# Changing a minibinder against 2-C-methyl-D-erythritol 2,4-cyclodiphosphate synthase

The target was 2-C-methyl-D-erythritol 2,4-cyclodiphosphate synthase from a Marinimicrobia bacterium.

Target sequence: MKIPNYRIGNGVDVHPLKKGRQLILGGIDLHHTLGCDGHSDGDVLIHSIIDAILGALNKGDIGSHFPSSNTKYKNISSIILLNDIIEQYNFSIINIDSTVILQKPIIQPHIKKMKGVIKQTFKNDDLNISIKATTTDNLGFIGKQKGVAAITTCLLINND

Starting minibinder sequence: VTPRQRRQRAFAEQVIEDAEEQLELAEEVEEEIEEVKGEDEALEAKLEKRLASPRENLGDILEFLAEMKEEGKMSPEQERRFAELKRRFQ

The predicted pose of the binder on its target:
């Protein structure tokens, strides 16, 4: 029996929070007074998923695939970037385990929809995805609402 | 009140506060709609479109709070604020 080409990947993304920006997480607009400043729509959760996949495939990172200097990617939905990675590489996702680190807003009411958006992007309703949230108890730049972070680990089979 | 109940009520408080913030955002757009109602149909339609997503988010938060209430995770005062949020949402 041949063992599948299992790969583990890890992705971390951090963005500043600023007034006048939308807070998009997992493809969901949270309608918060502060939003992510940065590349694309600034969706740190989706960015961390992309980086976890690229890490598992040993294909670099989101910045090398979607340079911030390219205006094509300004304000683009990060779900579109994720779909581009899914189309570009041949792999079978096994599970995704994500943590979003932010002080406000509370995201738990929206996690089901975030999972739904990600499952739809993978075209896999049975995708094993866990999305969790935590604060830093008001500590540091995240606790002071200056930034938001996401960490993702994934397991996949590389079919290349 | 047990330590577990305190944690549950503290989390419920944060969800209620988020619901109150989302309702305030929706009410601001509703005021803009009333200001232009019958005077600028294109702007009115655009504002109604802007209101749809905050209303959907608030609906999701209220469903989550209903689950917390069914699980006994809210104080009596929090349940009263939840009931008020539901009335204002309509």
């Amino acid at each position: 029996m041949k063992i599948p080409n299992y790969r583990i990947g890890n992705g971390v993304d951090v963005h500043p929070l600023k007034k006048g920006r939308q807070l998009i997480l997992g493809g969901i607009d949270l309608h918060h007074t502060l939003g992510c400043d940065g590349h694309s729509d600034g969706d740190v959760l989706i960015h961390s998923i992309i980086d976890a996949i690229l890490g598992a495939l040993n294909k670099g990172d989101i910045g090398s695939h979607f340079p911030s200097s390219n205006t094509k990617y300004k304000n683009i939905s990060s779900i579109i970037l994720l779909n581009d990675i899914i189309e570009q590489y041949n792999f079978s996702i096994i599970n995704i385990d994500s943590t979003v680190i932010l002080q406000k807003p509370i995201i738990q009411p929206h996690i089901k929809k975030m999972k739904g958006v990600i499952k739809q992007t993978f075209k896999n309703d049975d995708l094993n995805i866990s999305i969790k949230a935590t604060t830093t108890d008001n500590l540091g730049f995240i606790g002071k609402q200056k930034g938001v972070a996401a960490i993702t680990t994934c397991l996949l089979i590389n079919n290349d | 009140v047990t330590p577990r109940q305190r944690r549950q009520r503290a989390f419920a408080e944060q969800v209620i506060e988020d619901a109150e913030e989302q309702l305030e955002l929706a009410e601001e757009v509703e005021e803009e709609i009333e200001e232009v109602k019958g005077e600028d149909e294109a702007l009115e339609a655009k504002l109604e479109k802007r209101l749809a997503s905050p209303r959907e988010n608030l609906g999701d938060i209220l469903e989550f709070l209903a689950e917390m209430k069914e699980e006994g995770k809210m104080s009596p005062e929090q349940e009263r604020r939840f009931a008020e949020l539901k009335r204002r949402f309509q």

All structures and outcomes were computed rather than measured, with each change judged by comparing the predicted interfaces before and after it.

Round 1. Q14W+F64S made the starting design a far poorer predicted binder. Gln14, on the binder's first helix, had rested against target Ile106, while Phe64, on its second helix, had covered target Gln108 and Pro109. The variant could not be placed reliably on the target, so its contacts were unknown. Crowding by tryptophan and loss of the phenyl ring were both plausible causes.

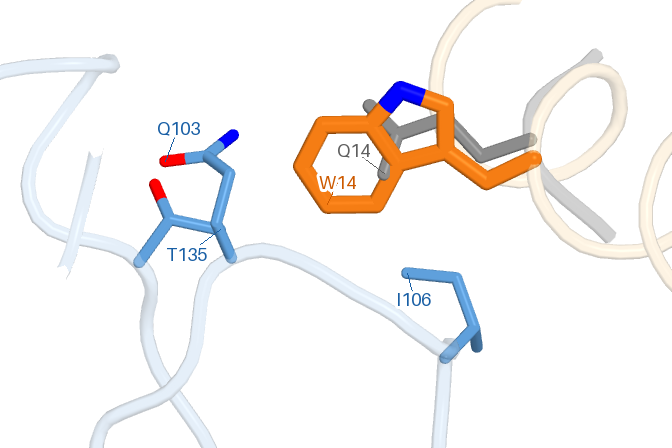
Q14W laid onto the earlier design's pose near target Gln103, Ile106 and Thr135, with the old side chain gray, the new one orange and target residues blue. In every panel, a dashed line is a polar contact in that particular model; a bond that most other predictions lack is treated as absent in the text.

Round 2. F11Q gave a poorer predicted binder than the parent sequence, which was still the starting design. Phe11, on the binder's first helix, had packed against target Ile106 and Gln108, whereas glutamine only grazed them. A flexible, polar amide probably could not replace the broad nonpolar face of the ring.

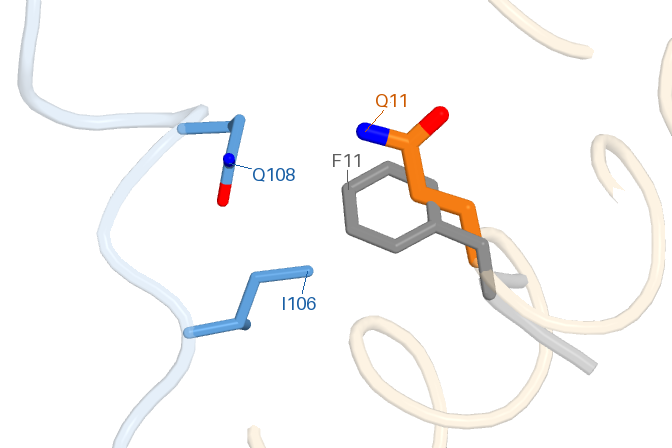
F11Q beside target Ile106 and Gln108.

Round 3. With N57S, the design was a poorer predicted binder. Asn57, on the binder's second helix, had hydrogen-bonded to the backbone of target Asp29 and leaned on target His110. Serine lay against target His31 instead. The backbone of binder Ser53 gained a hydrogen bond to that histidine, while binder Asp18 lost its bond to the backbone of target Ile106. Serine appeared too short to span the same parts of the target as asparagine.

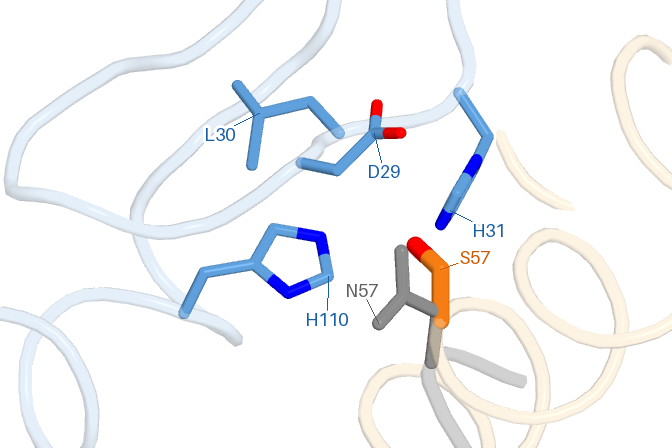
N57S among target Asp29, Leu30, His31 and His110.

Round 4. Q22S+N57Y produced a far poorer predicted binder. In the parent sequence, first-helix Gln22 had hydrogen-bonded to the backbone of target Leu30 and His31, next to where binder Asn57 held target Asp29. No trustworthy placement emerged for the variant. Removing both amides may have released this target loop, though neither change could be blamed separately.

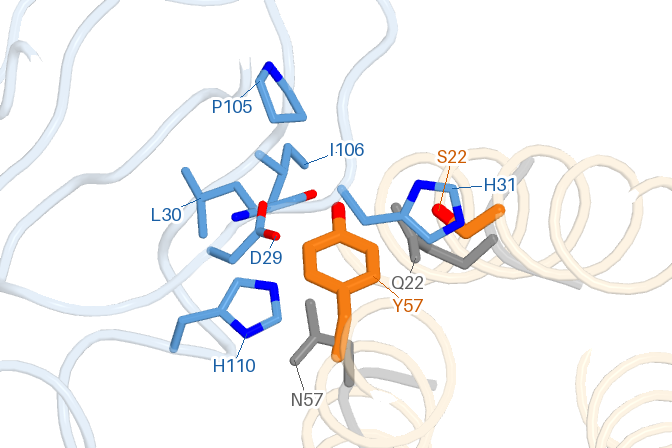
Q22S+N57Y with target Asp29, Leu30, His31, Pro105, Ile106 and His110.

Round 5. The pair Q22F+F64R yielded a much poorer predicted binder, with no dependable model of the complex. Phenylalanine's side chain could not supply the hydrogen bonds that binder Gln22 had made to the target backbone at Leu30 and His31. Arginine put a flexible, charged group where a ring had covered target Gln108 and Pro109. Either mismatch could have contributed.

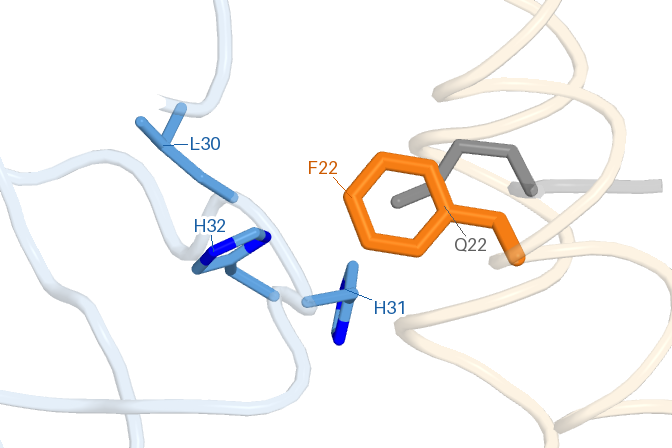
Q22F near target Leu30, His31 and His32.

Round 6. Q22N on its own was a poorer predicted binder than the parent sequence. Asparagine kept the amide but, being a methylene shorter, lost the bonds to the backbone of target Leu30 and His31 and only brushed His31. A new hydrogen bond from binder Asn57 to the backbone of target Leu30 did not make up the difference. This suggested that position 22 needed reach as well as a polar group.

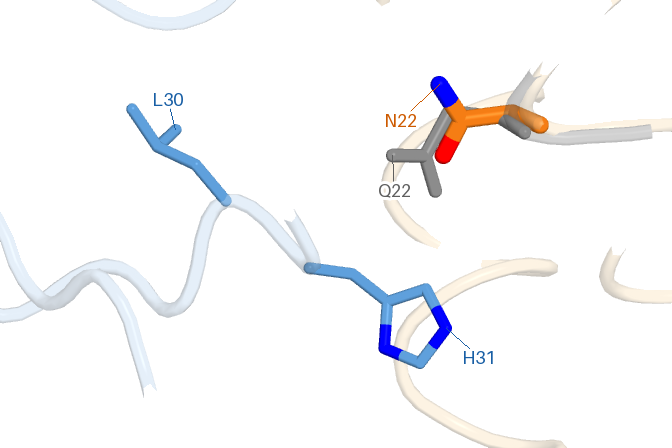
Q22N next to target Leu30 and His31.

Round 7. P54I+F64Y made a far better predicted binder and became the parent sequence. On the binder's second helix, Ile54 lay against target His31 as proline had, and Tyr64 covered target Gln108 and Pro109 as phenylalanine had. Elsewhere, binder Glu21 gained a salt bridge to target Lys104. Replacing proline, which lacks a backbone NH, may have regularized the helix, while tyrosine preserved the ring and added a polar edge. The similar local contacts did not explain so large a gain, and neither change was tested alone.

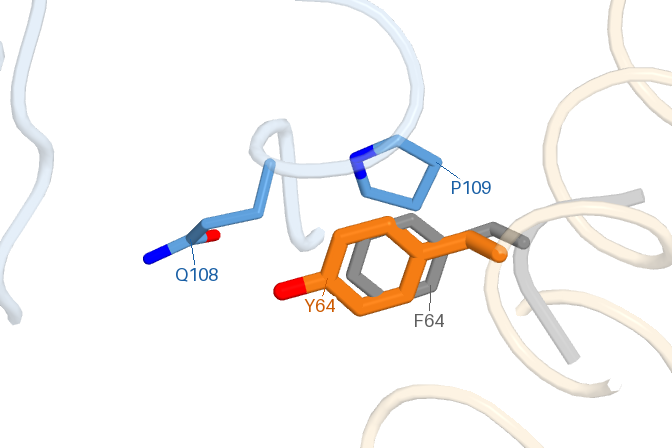
F64Y beside target Gln108 and Pro109.

Round 8. I54F+N57H turned the new parent sequence into a far poorer predicted binder. Binder Phe54 still met target His31. Binder His57 hydrogen-bonded to the target backbone at Leu30 instead of Asp29 and pressed against target Leu30, His31 and His110. On the other helix, binder Asp18 lost its hold on target Ile106, and binder Glu21 its bridge to target Lys104. The bulkier side chains may have shifted the binder, trading distant contacts for local ones.

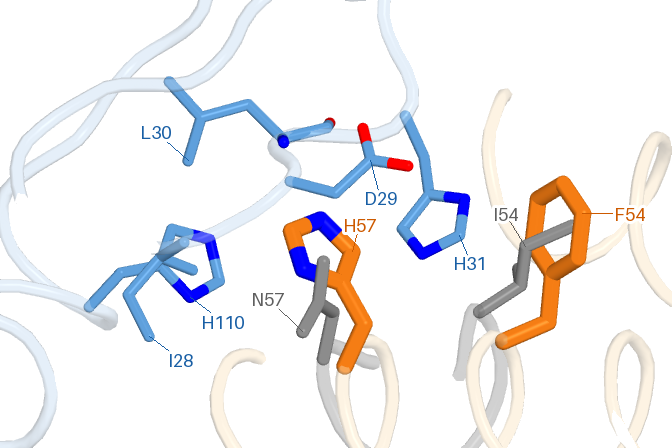
I54F+N57H with target Ile28, Asp29, Leu30, His31 and His110.

Round 9. Combining I61L+Y64Q gave a much poorer predicted binder. Leu61, on the binder's second helix, kept isoleucine's contacts with target Pro109 and His110. Binder Gln64 reached target Pro109 but no longer Gln108, and binder Asn57 gained a hydrogen bond to target Lys113. Loss of the aromatic surface was a reasonable explanation, although leucine's different branching could also have mattered.

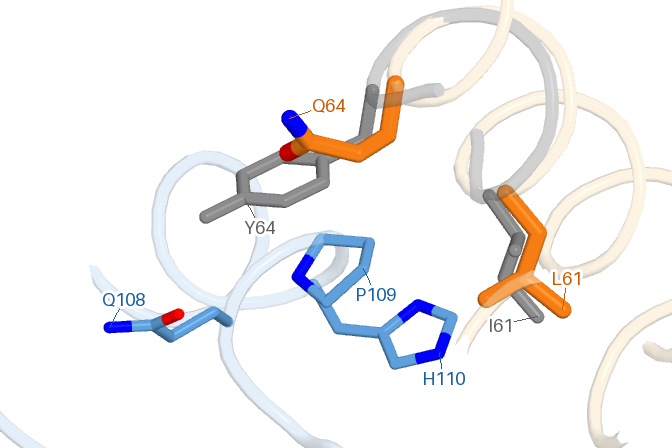
I61L+Y64Q near target Gln108, Pro109 and His110.

Round 10. N57S, now made alongside the retained P54I+F64Y, again gave a poorer predicted binder. Serine lost the bond to the backbone of target Asp29 and only skimmed target His31 and His110. The backbone of binder Ser53 again bonded to target His31, while binder Glu21 lost its bridge to target Lys104. The same outcome in two backgrounds strengthened the inference that asparagine's length and amide suited this spot.

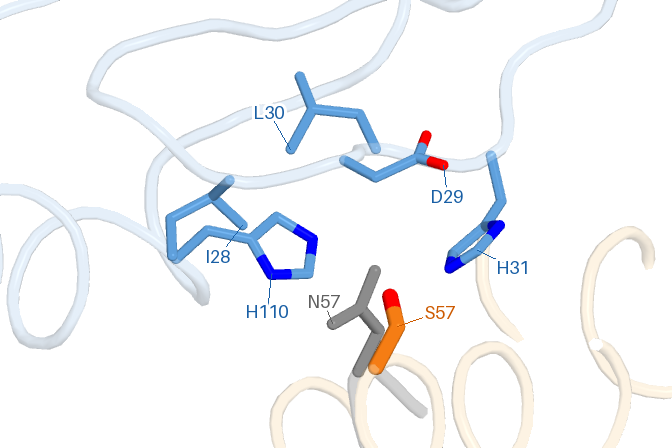
N57S among target Ile28, Asp29, Leu30, His31 and His110.

Round 11. After S53A, the design was a poorer predicted binder. Ser53, on the binder's second helix, had hydrogen-bonded to target His31, which alanine hardly reached. Because the two side chains differ only by a hydroxyl, the result pointed fairly directly to that bond as useful.

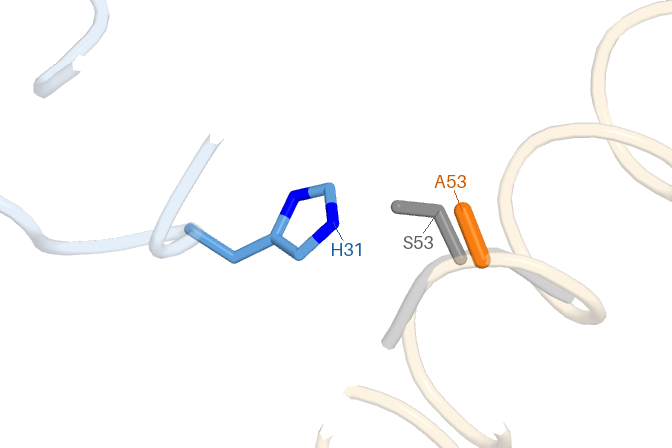
S53A beside target His31.

Round 12. L25Y+Y64H resulted in a poorer predicted binder. Tyr25, on the binder's first helix, settled against target His31, which leucine had only grazed in the parent sequence. Binder His64 kept the contacts with target Gln108 and Pro109. The contacts therefore did not explain the decline, though the smaller, more polar imidazole may have covered its patch less well than tyrosine.

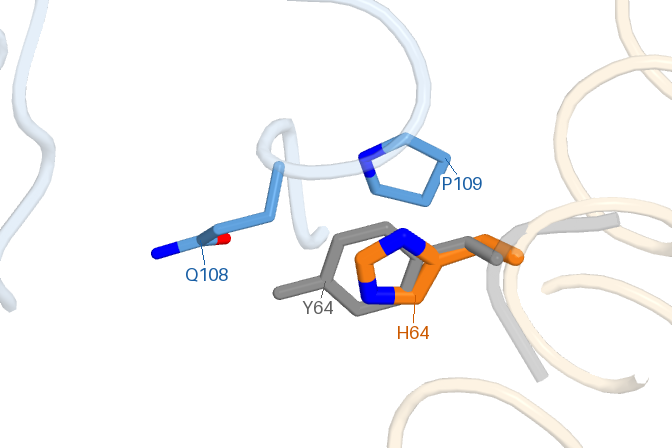
Y64H next to target Gln108 and Pro109.

Round 13. Q22H was about as good a predicted binder as the parent sequence and was not kept. Glutamine had bonded to the backbone of target His31, and histidine bonded to that of target Leu30 instead. Binder Val15 gained contact with target Ile106, while binder Asp18 lost its hydrogen bond there and binder Glu21 its bridge to target Lys104. Histidine apparently still reached the loop, and the gains and losses may have cancelled.

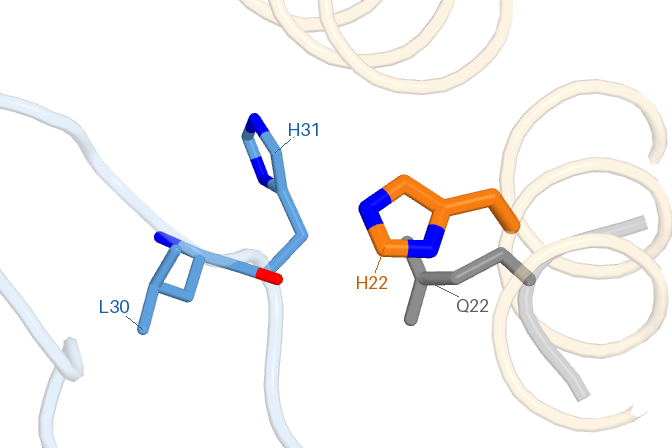
Q22H near target Leu30 and His31.

Round 14. Q14G produced a better predicted binder and was carried into the parent sequence. Glutamine had rested on target Ile106, which glycine scarcely touched. Binder Val15 now packed there, and binder Asp18 gave up its packing on that isoleucine, kept its hydrogen bond to the backbone and gained a salt bridge to target Lys104. Glycine usually destabilizes a helix, but removing the side chain here may have let its neighbors fit the target loop more closely.

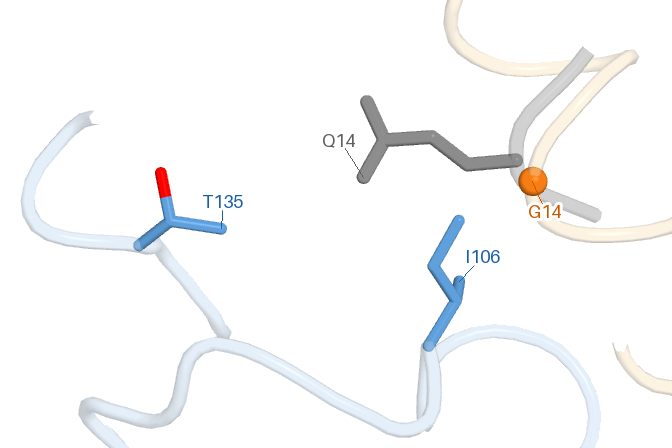
Q14G with target Ile106 and Thr135.

Round 15. Against this parent sequence, D18E+N57S was a far poorer predicted binder. Binder Glu18 stayed on target Pro105 but lost both the bridge to target Lys104 and the bond to the backbone of target Ile106. Binder Ser57 made only glancing contact with target Asp29, His31 and His110. Binder Gln22 and Ser53 gained hydrogen bonds to the target's Leu30–His31 stretch, but Ser53 lost its packing there and binder Glu21 its salt bridge. Since N57S alone had cost less in earlier backgrounds, glutamate's extra length probably added to the damage despite its unchanged charge.

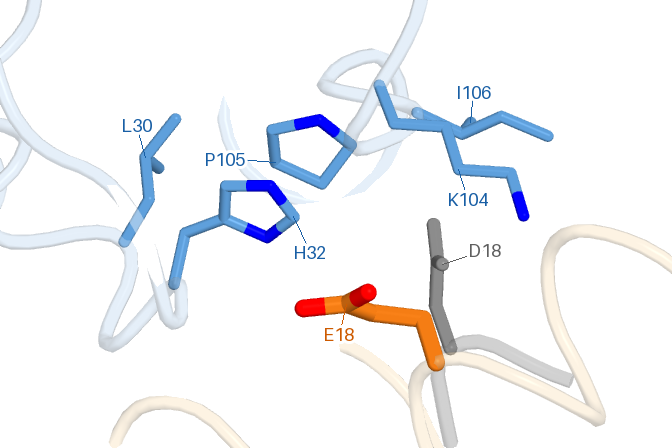
D18E among target Leu30, His32, Lys104, Pro105 and Ile106.

Round 16. E24D left predicted binding essentially unchanged, and the parent sequence stayed as it was. Neither glutamate nor aspartate at this site on the binder's first helix made steady contact with the target, which likely explained why shortening the side chain mattered so little.

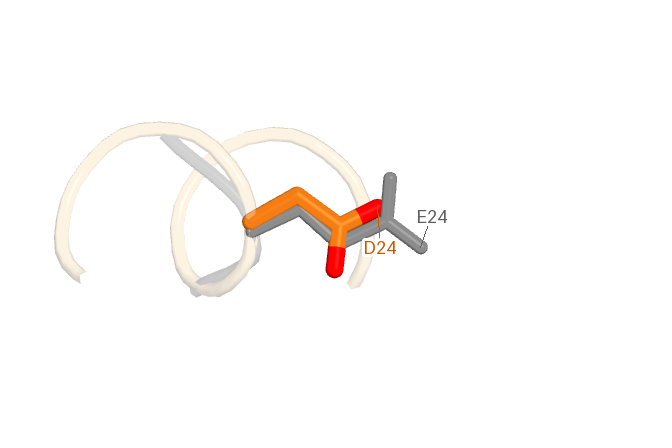
E24D on the binder, with no target residue close enough to draw.

Round 17. E56S made neither a clearly better nor a clearly poorer predicted binder and was not retained. Glu56, on the binder's second helix, had lain against target Lys113 and formed a salt bridge with it. Serine hydrogen-bonded to the lysine instead, and binder Asn57 did so too. With binder Asp60 still supplying a negative charge, these neutral partners seemed sufficient.

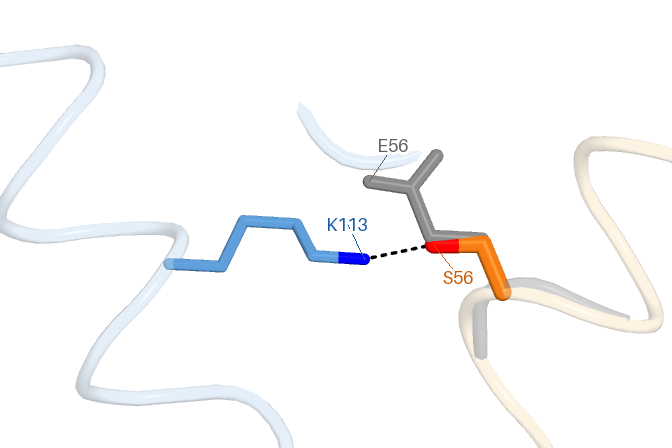
E56S beside target Lys113.

Round 18. G14L+R50V led to a far poorer predicted binder. Binder Leu14 restored packing on target Ile106, but binder Asp18 lost its bridge to target Lys104 and its contact with target Pro105. Position 50, on the binder's second helix, only brushed target His31 as either arginine or valine. Renewed bulk at position 14 may have undone the fit that glycine allowed, although an effect of losing the arginine could not be excluded.

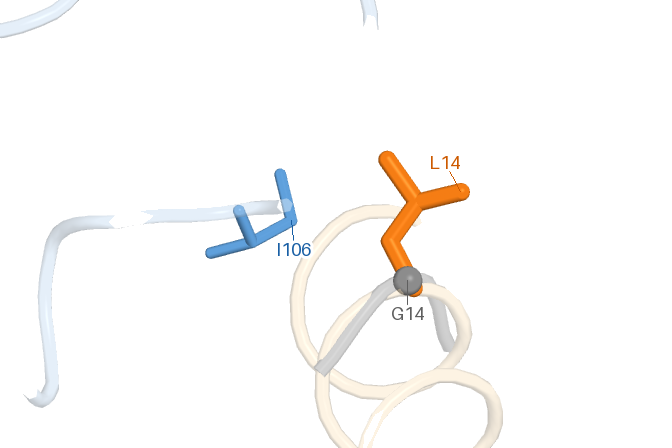
G14L next to target Ile106.

The best design came from round 14 and carried Q14G+P54I+F64Y. It was a far better predicted binder than the starting design, and its interface was modelled with confidence.

Final sequence: VTPRQRRQRAFAEGVIEDAEEQLELAEEVEEEIEEVKGEDEALEAKLEKRLASIRENLGDILEYLAEMKEEGKMSPEQERRFAELKRRFQ

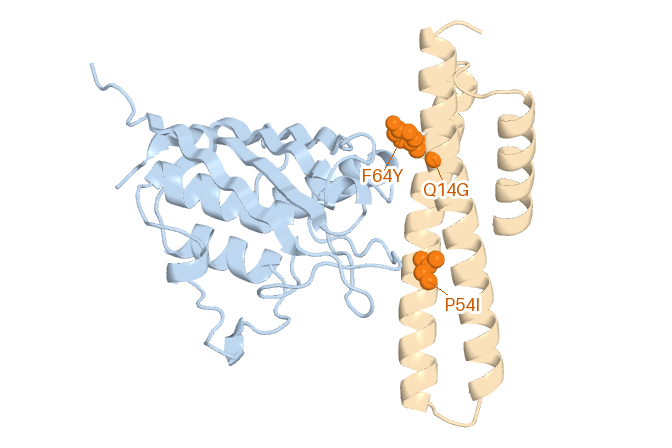
The whole final complex, with the target pale blue, the binder pale orange and the side chains that differ from the start as orange spheres.

Along the target's Ile106–His110 stretch, the predictions favored nonpolar and aromatic cover from binder Phe11, Val15, Ile61 and Tyr64. Glutamine was a poor substitute at position 11. Every variant lacking phenylalanine or tyrosine at 64 also fared worse, though each carried a second change. Nearby, the models preferred glycine at binder position 14, with binder Asp18 engaging target Lys104 and the backbone of target Ile106, and binder Glu21 pairing with the same lysine.

At the target's Asp29–His31 loop, they favored hydrogen-bonding side chains of suitable length: asparagine at binder position 57, serine at 53, and glutamine or histidine at 22. Binder Ile54 lay against target His31, but its benefit was seen only together with F64Y. Target Lys113 paired with binder Asp60 and Glu56, of which the latter could become serine with little predicted effect.

The predictions argued against shortening binder residue 22 or 57 and against removing the hydroxyl at 53. Less certainly, because the changes came in pairs, they also disfavored bulk at 14, rings at 54 and 57, and a longer acid at 18.